The target is a Gfo/Idh/MocA family protein from the Terrabacteria group, possibly a single domain of it.

Target sequence: MKYALIGCGRIAVNHIKAVVENNIDMVAACDIKLEKIDQLVEKTKYNKDFKKYSDYKKMIDENLDLDFVSIATESGIHAEIALYCIENGINVIIEKPMAMSMEDANKIINLSKEKM

Starting nanobody, numbered sequentially like the target: QVQLQESGGGLVQAGGSLRLSCAASGTIFRILGMGWYRQAPGKEREFVATIMGDGRTTYADSVKGRFTISRDNAKNTVYLQMNSLKPEDTAVYYCAVKVRFLGPDGIVAAYWGQGTQVTVSS

Computed backbone of the complex, before any changes:
Amino acid sequence: MKYALIGCGRIAVNHIKAVVENNIDMVAACDIKLEKIDQLVEKTKYNKDFKKYSDYKKMIDENLDLDFVSIATESGIHAEIALYCIENGINVIIEKPMAMSMEDANKIINLSKEKM
Amino acid sequence: QVQLQESGGGLVQAGGSLRLSCAASGTIFRILGMGWYRQAPGKEREFVATIMGDGRTTYADSVKGRFTISRDNAKNTVYLQMNSLKPEDTAVYYCAVKVRFLGPDGIVAAYWGQGTQVTVSS
Repeated sequence: MKYALIGCGRIAVNHIKAVVENNIDMVAACDIKLEKIDQLVEKTKYNKDFKKYSDYKKMIDENLDLDFVSIATESGIHAEIALYCIENGINVIIEKPMAMSMEDANKIINLSKEKM
Repeated sequence: QVQLQESGGGLVQAGGSLRLSCAASGTIFRILGMGWYRQAPGKEREFVATIMGDGRTTYADSVKGRFTISRDNAKNTVYLQMNSLKPEDTAVYYCAVKVRFLGPDGIVAAYWGQGTQVTVSS
């Protein structure tokens, strides 16, 4: 199972803990500020190799065999990222709550059901 | 089940060209993406290029301007045209394909080719 993390801020610590506990390899991580990725590694003591990206679309397009991503960005772009992932056949986990608007939430729910 | 047939590798002098092909066969509802990766001796497998279902292409920085990825949808075939080859391009090149089976709600899986050797002499 190949996993990537989009958004390496404060709540991403919980995502790293969950994947480590479940023995899931993180093969890539993305944040528009690359230093956030390094800070997350220091905070969580993550000790496996992975690729670093500042552009989530490039990360997805360069890693054709990704199975799922988790999205730990600020809420304003969750829906855009989720839709891009789902359209490219990648399962998505979004840290609380669902999208910021009812329209975005409905799109995510409908696309998730379509992929499920 | 999907089968991948790779071809076009070989030995070429620096500055030369090769064209790799990879044909996907089997029961496929839709190809979501196709691409090429490579692995030189003693190194990790690295991304080279992808072409997605919507035609979007992405290239590794080391090959931009020299390599071109394309696809023939009727044949489920991806090509990698490699020009201005350098000794640093020497590697086993792997085709990768992401497919959906059985319909619009079907299972998604990625498949890898066996690899084809490209050797660029100086």

All structures and effects on binding described here were predicted by computation, not measured.

The first candidate, T50A+R100S+D105L, came out far behind the starting nanobody in the prediction. Binder Thr50 in CDR2 had hydrogen-bonded to the backbone of target Asp61, which alanine's side chain cannot do. In CDR3, Arg100 had grazed target Lys115 and Asp105 had no stable partner. The variant could not be placed reliably, so its contacts were unknown.

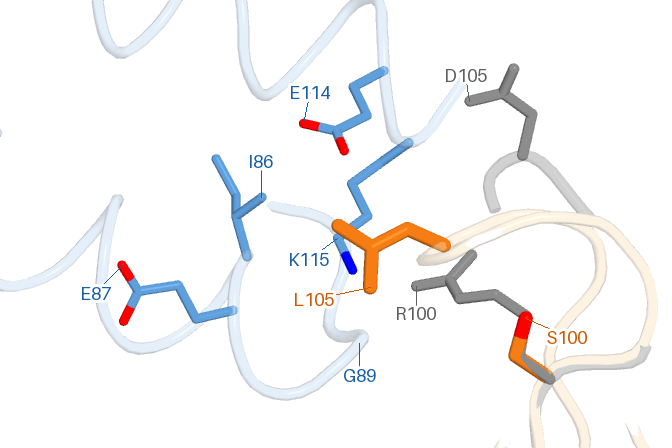
D105L and R100S overlaid on the earlier pose near target Ile86, Glu114 and Lys115, with old side chains gray, new ones orange and target residues blue. Dashes in these pictures mark polar contacts in a single prediction; the text goes by what most predictions agree on, which may be fewer bonds.

L32P+T58G was predicted to destabilize the complex severely. Binder Leu32 in CDR1 had brushed target Gly89, and Thr58 in CDR2 had rested against target Glu62. Proline restricts a backbone and glycine loosens it, so either loop may have changed shape, but no dependable pose emerged.

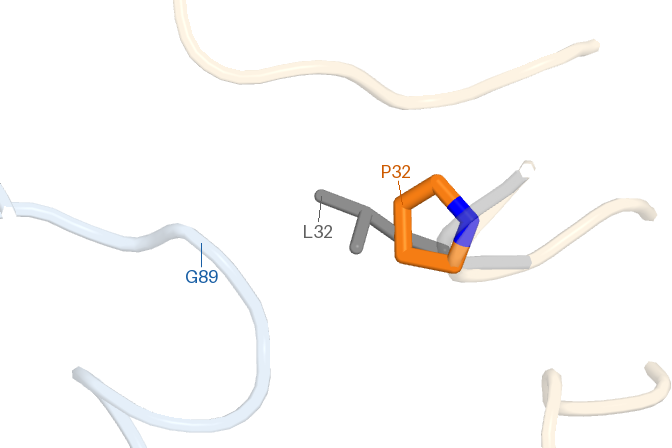
L32P overlaid on the earlier pose beside target Gly89.

R56G+A110D produced a large predicted loss. Binder Arg56 in CDR2 had formed a salt bridge with target Asp61, hydrogen-bonded to Tyr84 and Asn88, and lain against Tyr84. Glycine offered none of this. Ala110 in CDR3 had sat against target Asp65, where another carboxylate would probably be repelled. The new binding mode was uncertain.

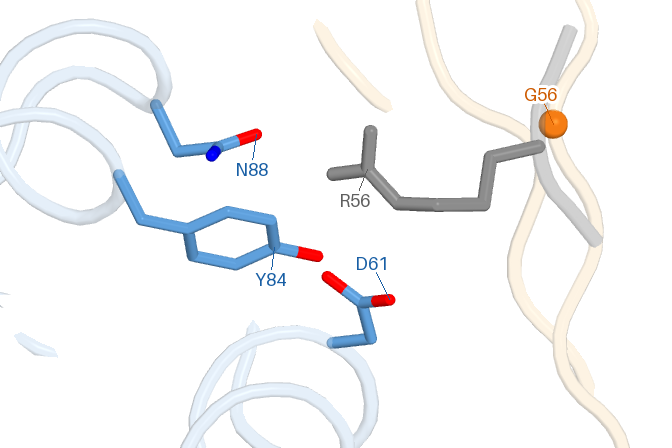
R56G overlaid on the earlier pose with target Asp61, Tyr84 and Asn88.

With M52G+A96Y, the modelled interface deteriorated sharply. Binder Met52 in CDR2 had leaned on target Leu64, which Ala96 at the base of CDR3 just reached. Glycine may have uncovered that leucine while tyrosine crowded it, although the pose was too doubtful to tell.

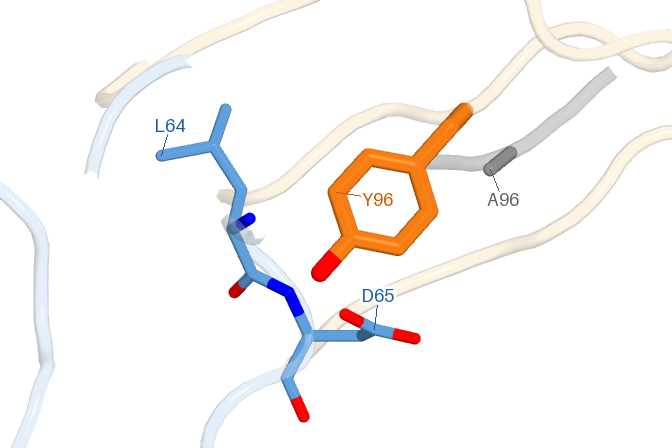
A96Y near target Leu64 and Asp65.

V97Q+D105L was predicted to be strongly deleterious. Neither CDR3 residue had touched the target consistently, and the variant found no clear placement. The contacts did not explain the result.

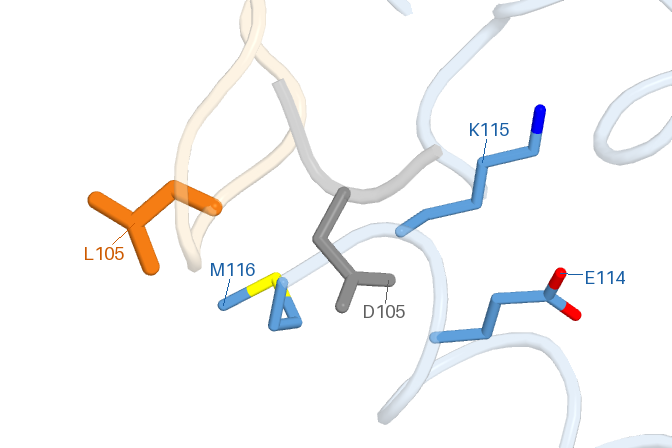
D105L overlaid on the earlier pose near target Glu114, Lys115 and Met116.

The prediction put T58I+R100G far behind. Binder Thr58 lost its hydroxyl beside target Glu62, and Arg100, previously at the edge of target Lys115, lost its side chain. With no trustworthy pose, neither swap could be singled out.

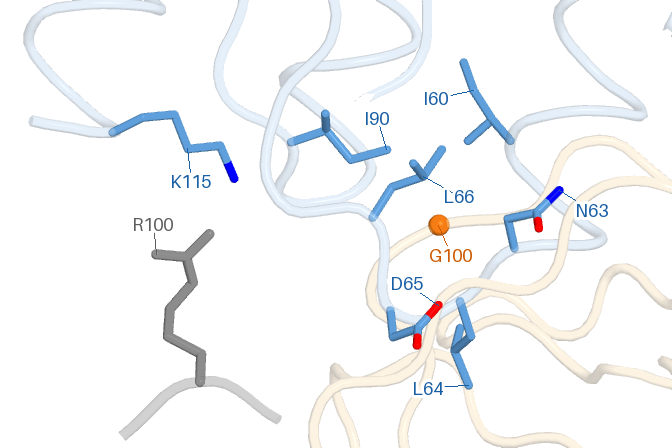
R100G overlaid on the earlier pose, with target Leu64, Asp65, Ile90 and Lys115 among the residues drawn.

D105H+I107T came out ahead in the prediction and became the best design so far. The swaps removed a negative charge and a hydrophobic side chain from CDR3. Neither position held a lasting target contact before or after, so any benefit was presumably indirect.

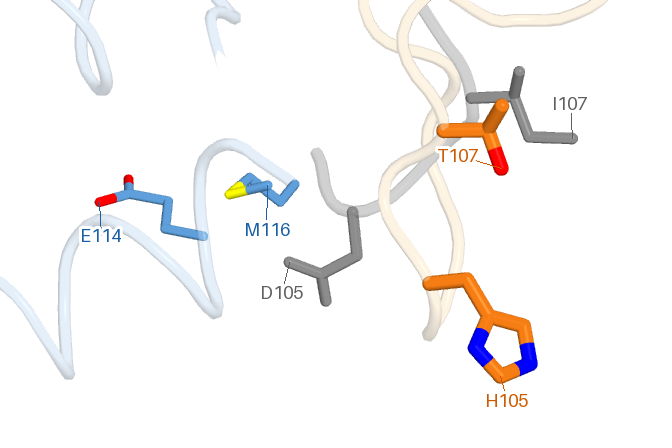
D105H and I107T near target Glu114 and Met116.

L32V+G33D+R56D gave a large predicted loss against that design and left the pose unresolved. In the binder's CDR1, Leu32 had skimmed target Glu87, Asn88 and Gly89, and Gly33 had just reached Leu64. Binder Arg56 had paired with target Asp61, so reversing its charge probably turned attraction into repulsion. Asp33 added more negative charge near this acidic patch.

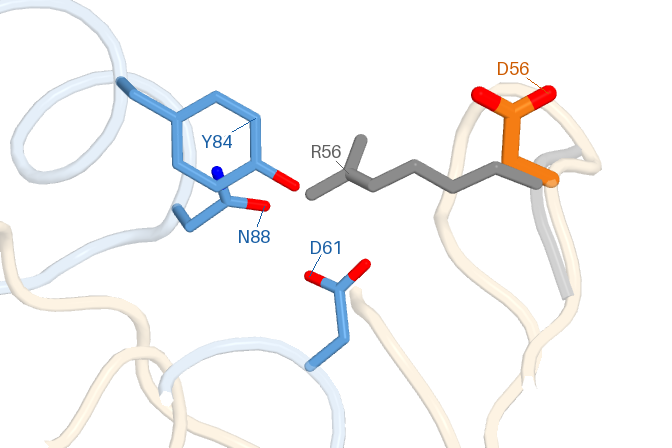
R56D overlaid on the earlier pose with target Asp61, Tyr84 and Asn88.

The modelled interface also deteriorated greatly with R30H+A96D, which yielded no reliable placement. Binder Arg30 in CDR1 had lacked a regular partner, while Ala96 had lightly met target Leu64. Burying a carboxylate beside that leucine could have been costly.

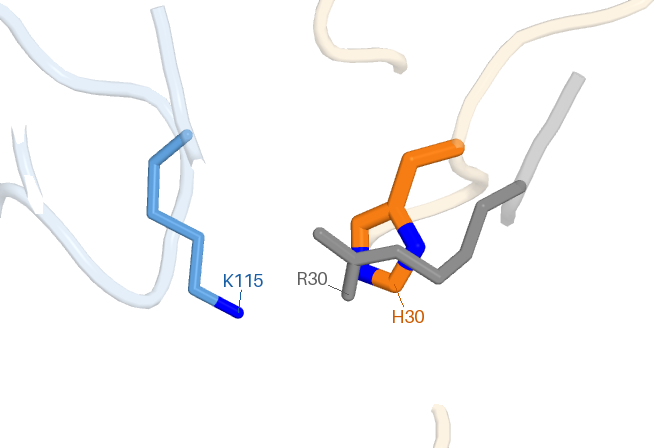
R30H overlaid on the earlier pose near target Lys115.

L32F+G35E was predicted to destabilize the complex markedly. Binder Leu32 had made only glancing contact with target Glu87 to Gly89, as had Gly35 with Leu64. Both replacements were larger, and glutamate again brought acid near the leucine. Crowding was plausible, but the pose remained uncertain.

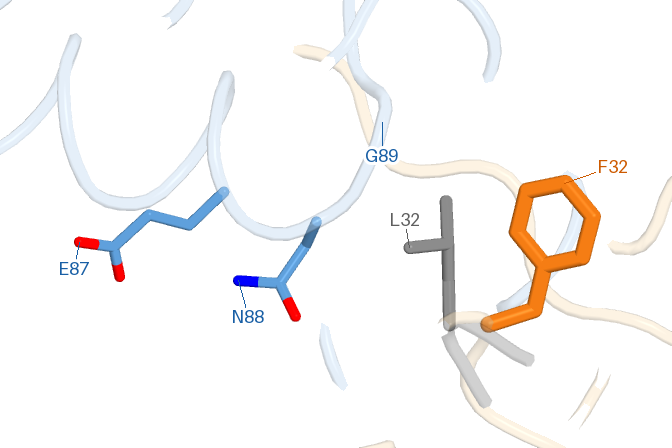
L32F overlaid on the earlier pose beside target Glu87, Asn88 and Gly89.

R56N+R100F fell far behind in the prediction, with no convincing pose. At binder position 56, asparagine could still donate hydrogen bonds but lacked the charge and reach that had engaged target Asp61, Tyr84 and Asn88. Phenylalanine replaced the flexible Arg100, which had brushed target Ile86 and Gly89.

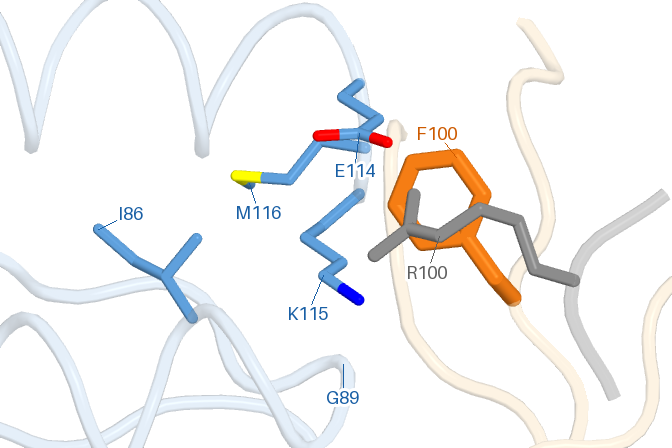
R100F overlaid on the earlier pose near target Ile86, Gly89 and Lys115.

R100K+T107Y was predicted to be neutral and was not carried forward. Binder Lys100 kept the positive charge but gave up arginine's faint contacts with target Ile86 and Gly89. Tyr107 grazed target Lys115 and Met116, where threonine had made no consistent contact. These marginal changes may have been unimportant or may have cancelled.

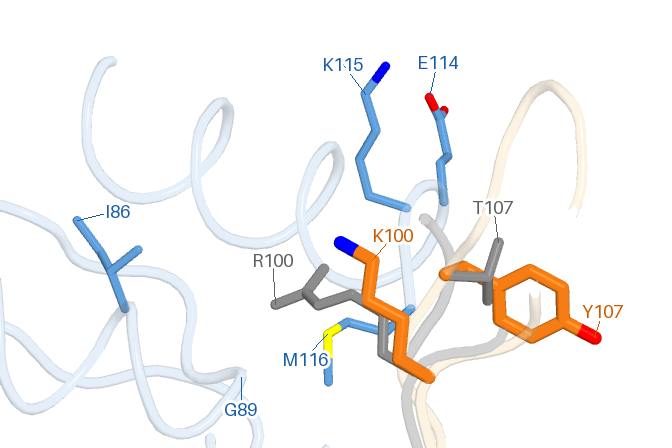
R100K and T107Y near target Ile86, Gly89, Lys115 and Met116.

For G33A+R100G+G106R, the predicted loss was large and the placement unreliable. Binder Gly33 had been at the fringe of target Leu64, Arg100 at that of Ile86 and Gly89, and Gly106 had no stable contact. Moving a glycine within CDR3 might have reshaped the loop, but such slight contacts explained little.

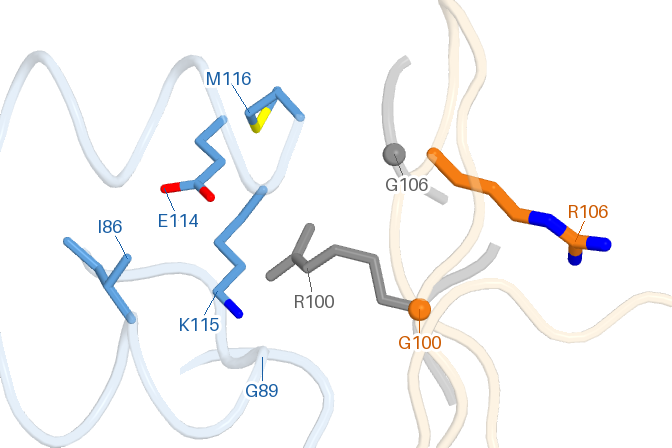
R100G and G106R near target Ile86, Gly89, Glu114 and Lys115.

With G33R+T58P+G103E, the modelled interface improved, making this the best design so far. Where binder Gly33 had only brushed target Leu64, Arg33 hydrogen-bonded to the backbone of Ile60 and Asp61 and lay along Asp61 and Leu64. A long, positive donor plausibly suited this acidic helix end. Pro58 settled against target Asp61, which threonine had only grazed along with Glu62. Position 103 in CDR3 still had no lasting partner.

Elsewhere in the binder, Ala96 closed onto target Leu64, while Thr50 lost its bond to Asp61, Met52 left Leu64 and Arg56 stopped lying against Tyr84. Arg33 seemed to take over some of these roles, though its effect was not isolated.

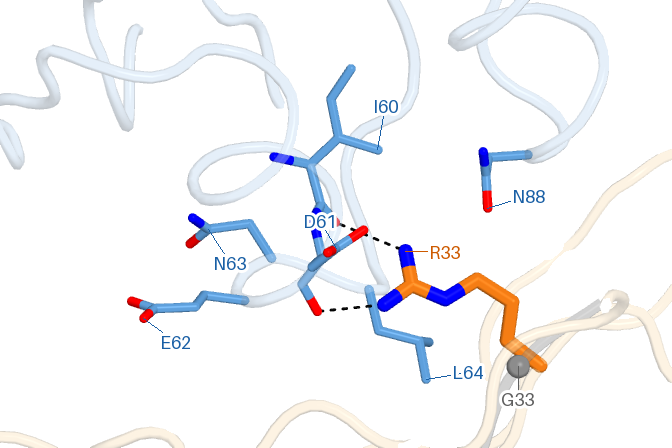
G33R with target Ile60, Asp61, Glu62 and Leu64.

L32I+V108A, added next, was predicted to be beneficial and became the best design so far. Binder Ile32 rested against target Asn88, whereas leucine had only skimmed Gly89. Ala108 in CDR3 kept valine's contact with target Gly89, and binder Arg100 gained a hydrogen bond to the backbone of target Ile86. Differently branched and smaller side chains may have let the loops sit closer.

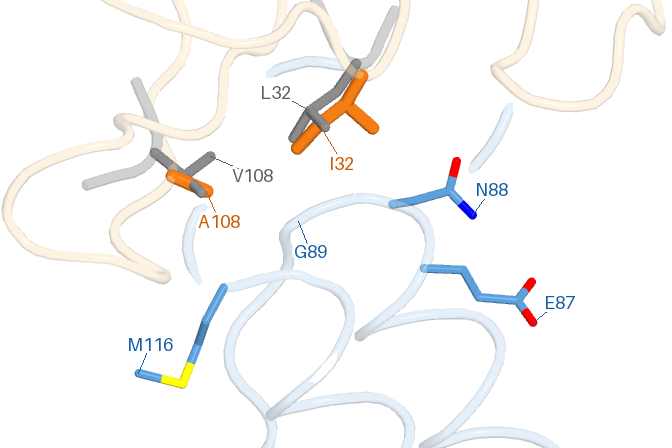
L32I and V108A near target Glu87, Asn88, Gly89 and Met116.

K98E+A110M was predicted to be highly deleterious, and no credible pose remained. Binder Lys98 in CDR3 had hydrogen-bonded to the backbone of target Leu64, Leu66, Asn88 and Gly89 while lying against Leu64 and Gly89. Backbone carbonyls welcome an ammonium group, whereas glutamate cannot donate to them. Methionine may also have been too large for Ala110's place against target Asp65.

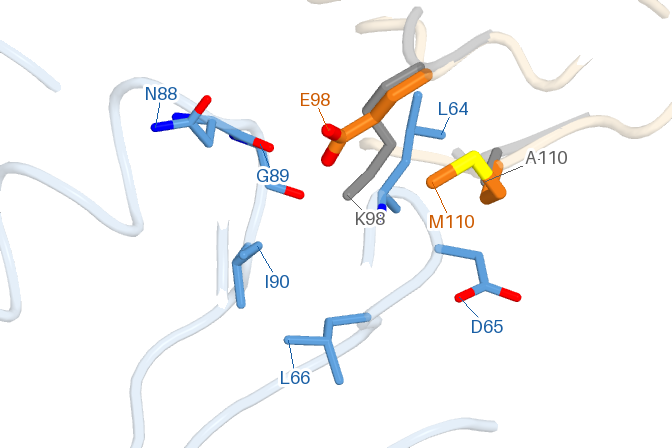
K98E and A110M overlaid on the earlier pose with target Leu64, Asp65, Leu66, Asn88 and Gly89.

The best design overall carried L32I+G33R+T58P+G103E+D105H+I107T+V108A. It came out far ahead of the start in the prediction, with a confidently modelled interface.

Final sequence: QVQLQESGGGLVQAGGSLRLSCAASGTIFRIIRMGWYRQAPGKEREFVATIMGDGRTPYADSVKGRFTISRDNAKNTVYLQMNSLKPEDTAVYYCAVKVRFLEPHGTAAAYWGQGTQVTVSS

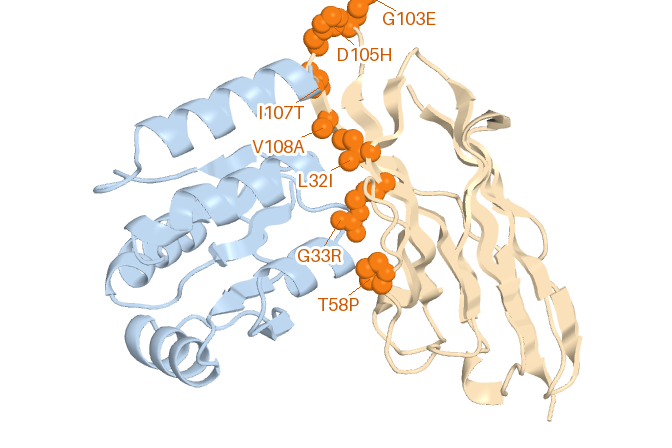
The final complex, with the target pale blue, the binder pale orange and side chains that differ from the start as orange spheres.

For this target, the predictions favored long, positive hydrogen-bond donors facing the acidic side chains and exposed backbone of Ile60 to Leu66 and Tyr84 to Gly89. In the final model, binder Lys98 bridged the backbones of both stretches, Arg33 bonded to the backbone of target Ile60 and Asp61, and Arg56 engaged Asp61 and Tyr84. Binder Arg100 reached the backbone of target Ile86 and Lys115, although lysine had been tolerated there earlier.

Aromatic framework residues supported these contacts, with binder Tyr37 against target Glu62 and Leu64, Phe47 against Glu62 and Trp112 against Asp65. Compact nonpolar side chains completed the modelled fit: binder Ile32 on target Asn88, Pro58 alongside Met52 on Asp61, Ala96 on Leu64, Ala108 on Gly89 and Ala110 on Asp65.

The predictions disfavored candidates that removed the positive charge at binder positions 56, 98 or 100, placed acids at 33, 35, 96 or 110, or added bulk at 32, 96 or 110. Because every swap came with others, these patterns were inferences about combinations rather than established effects of single residues.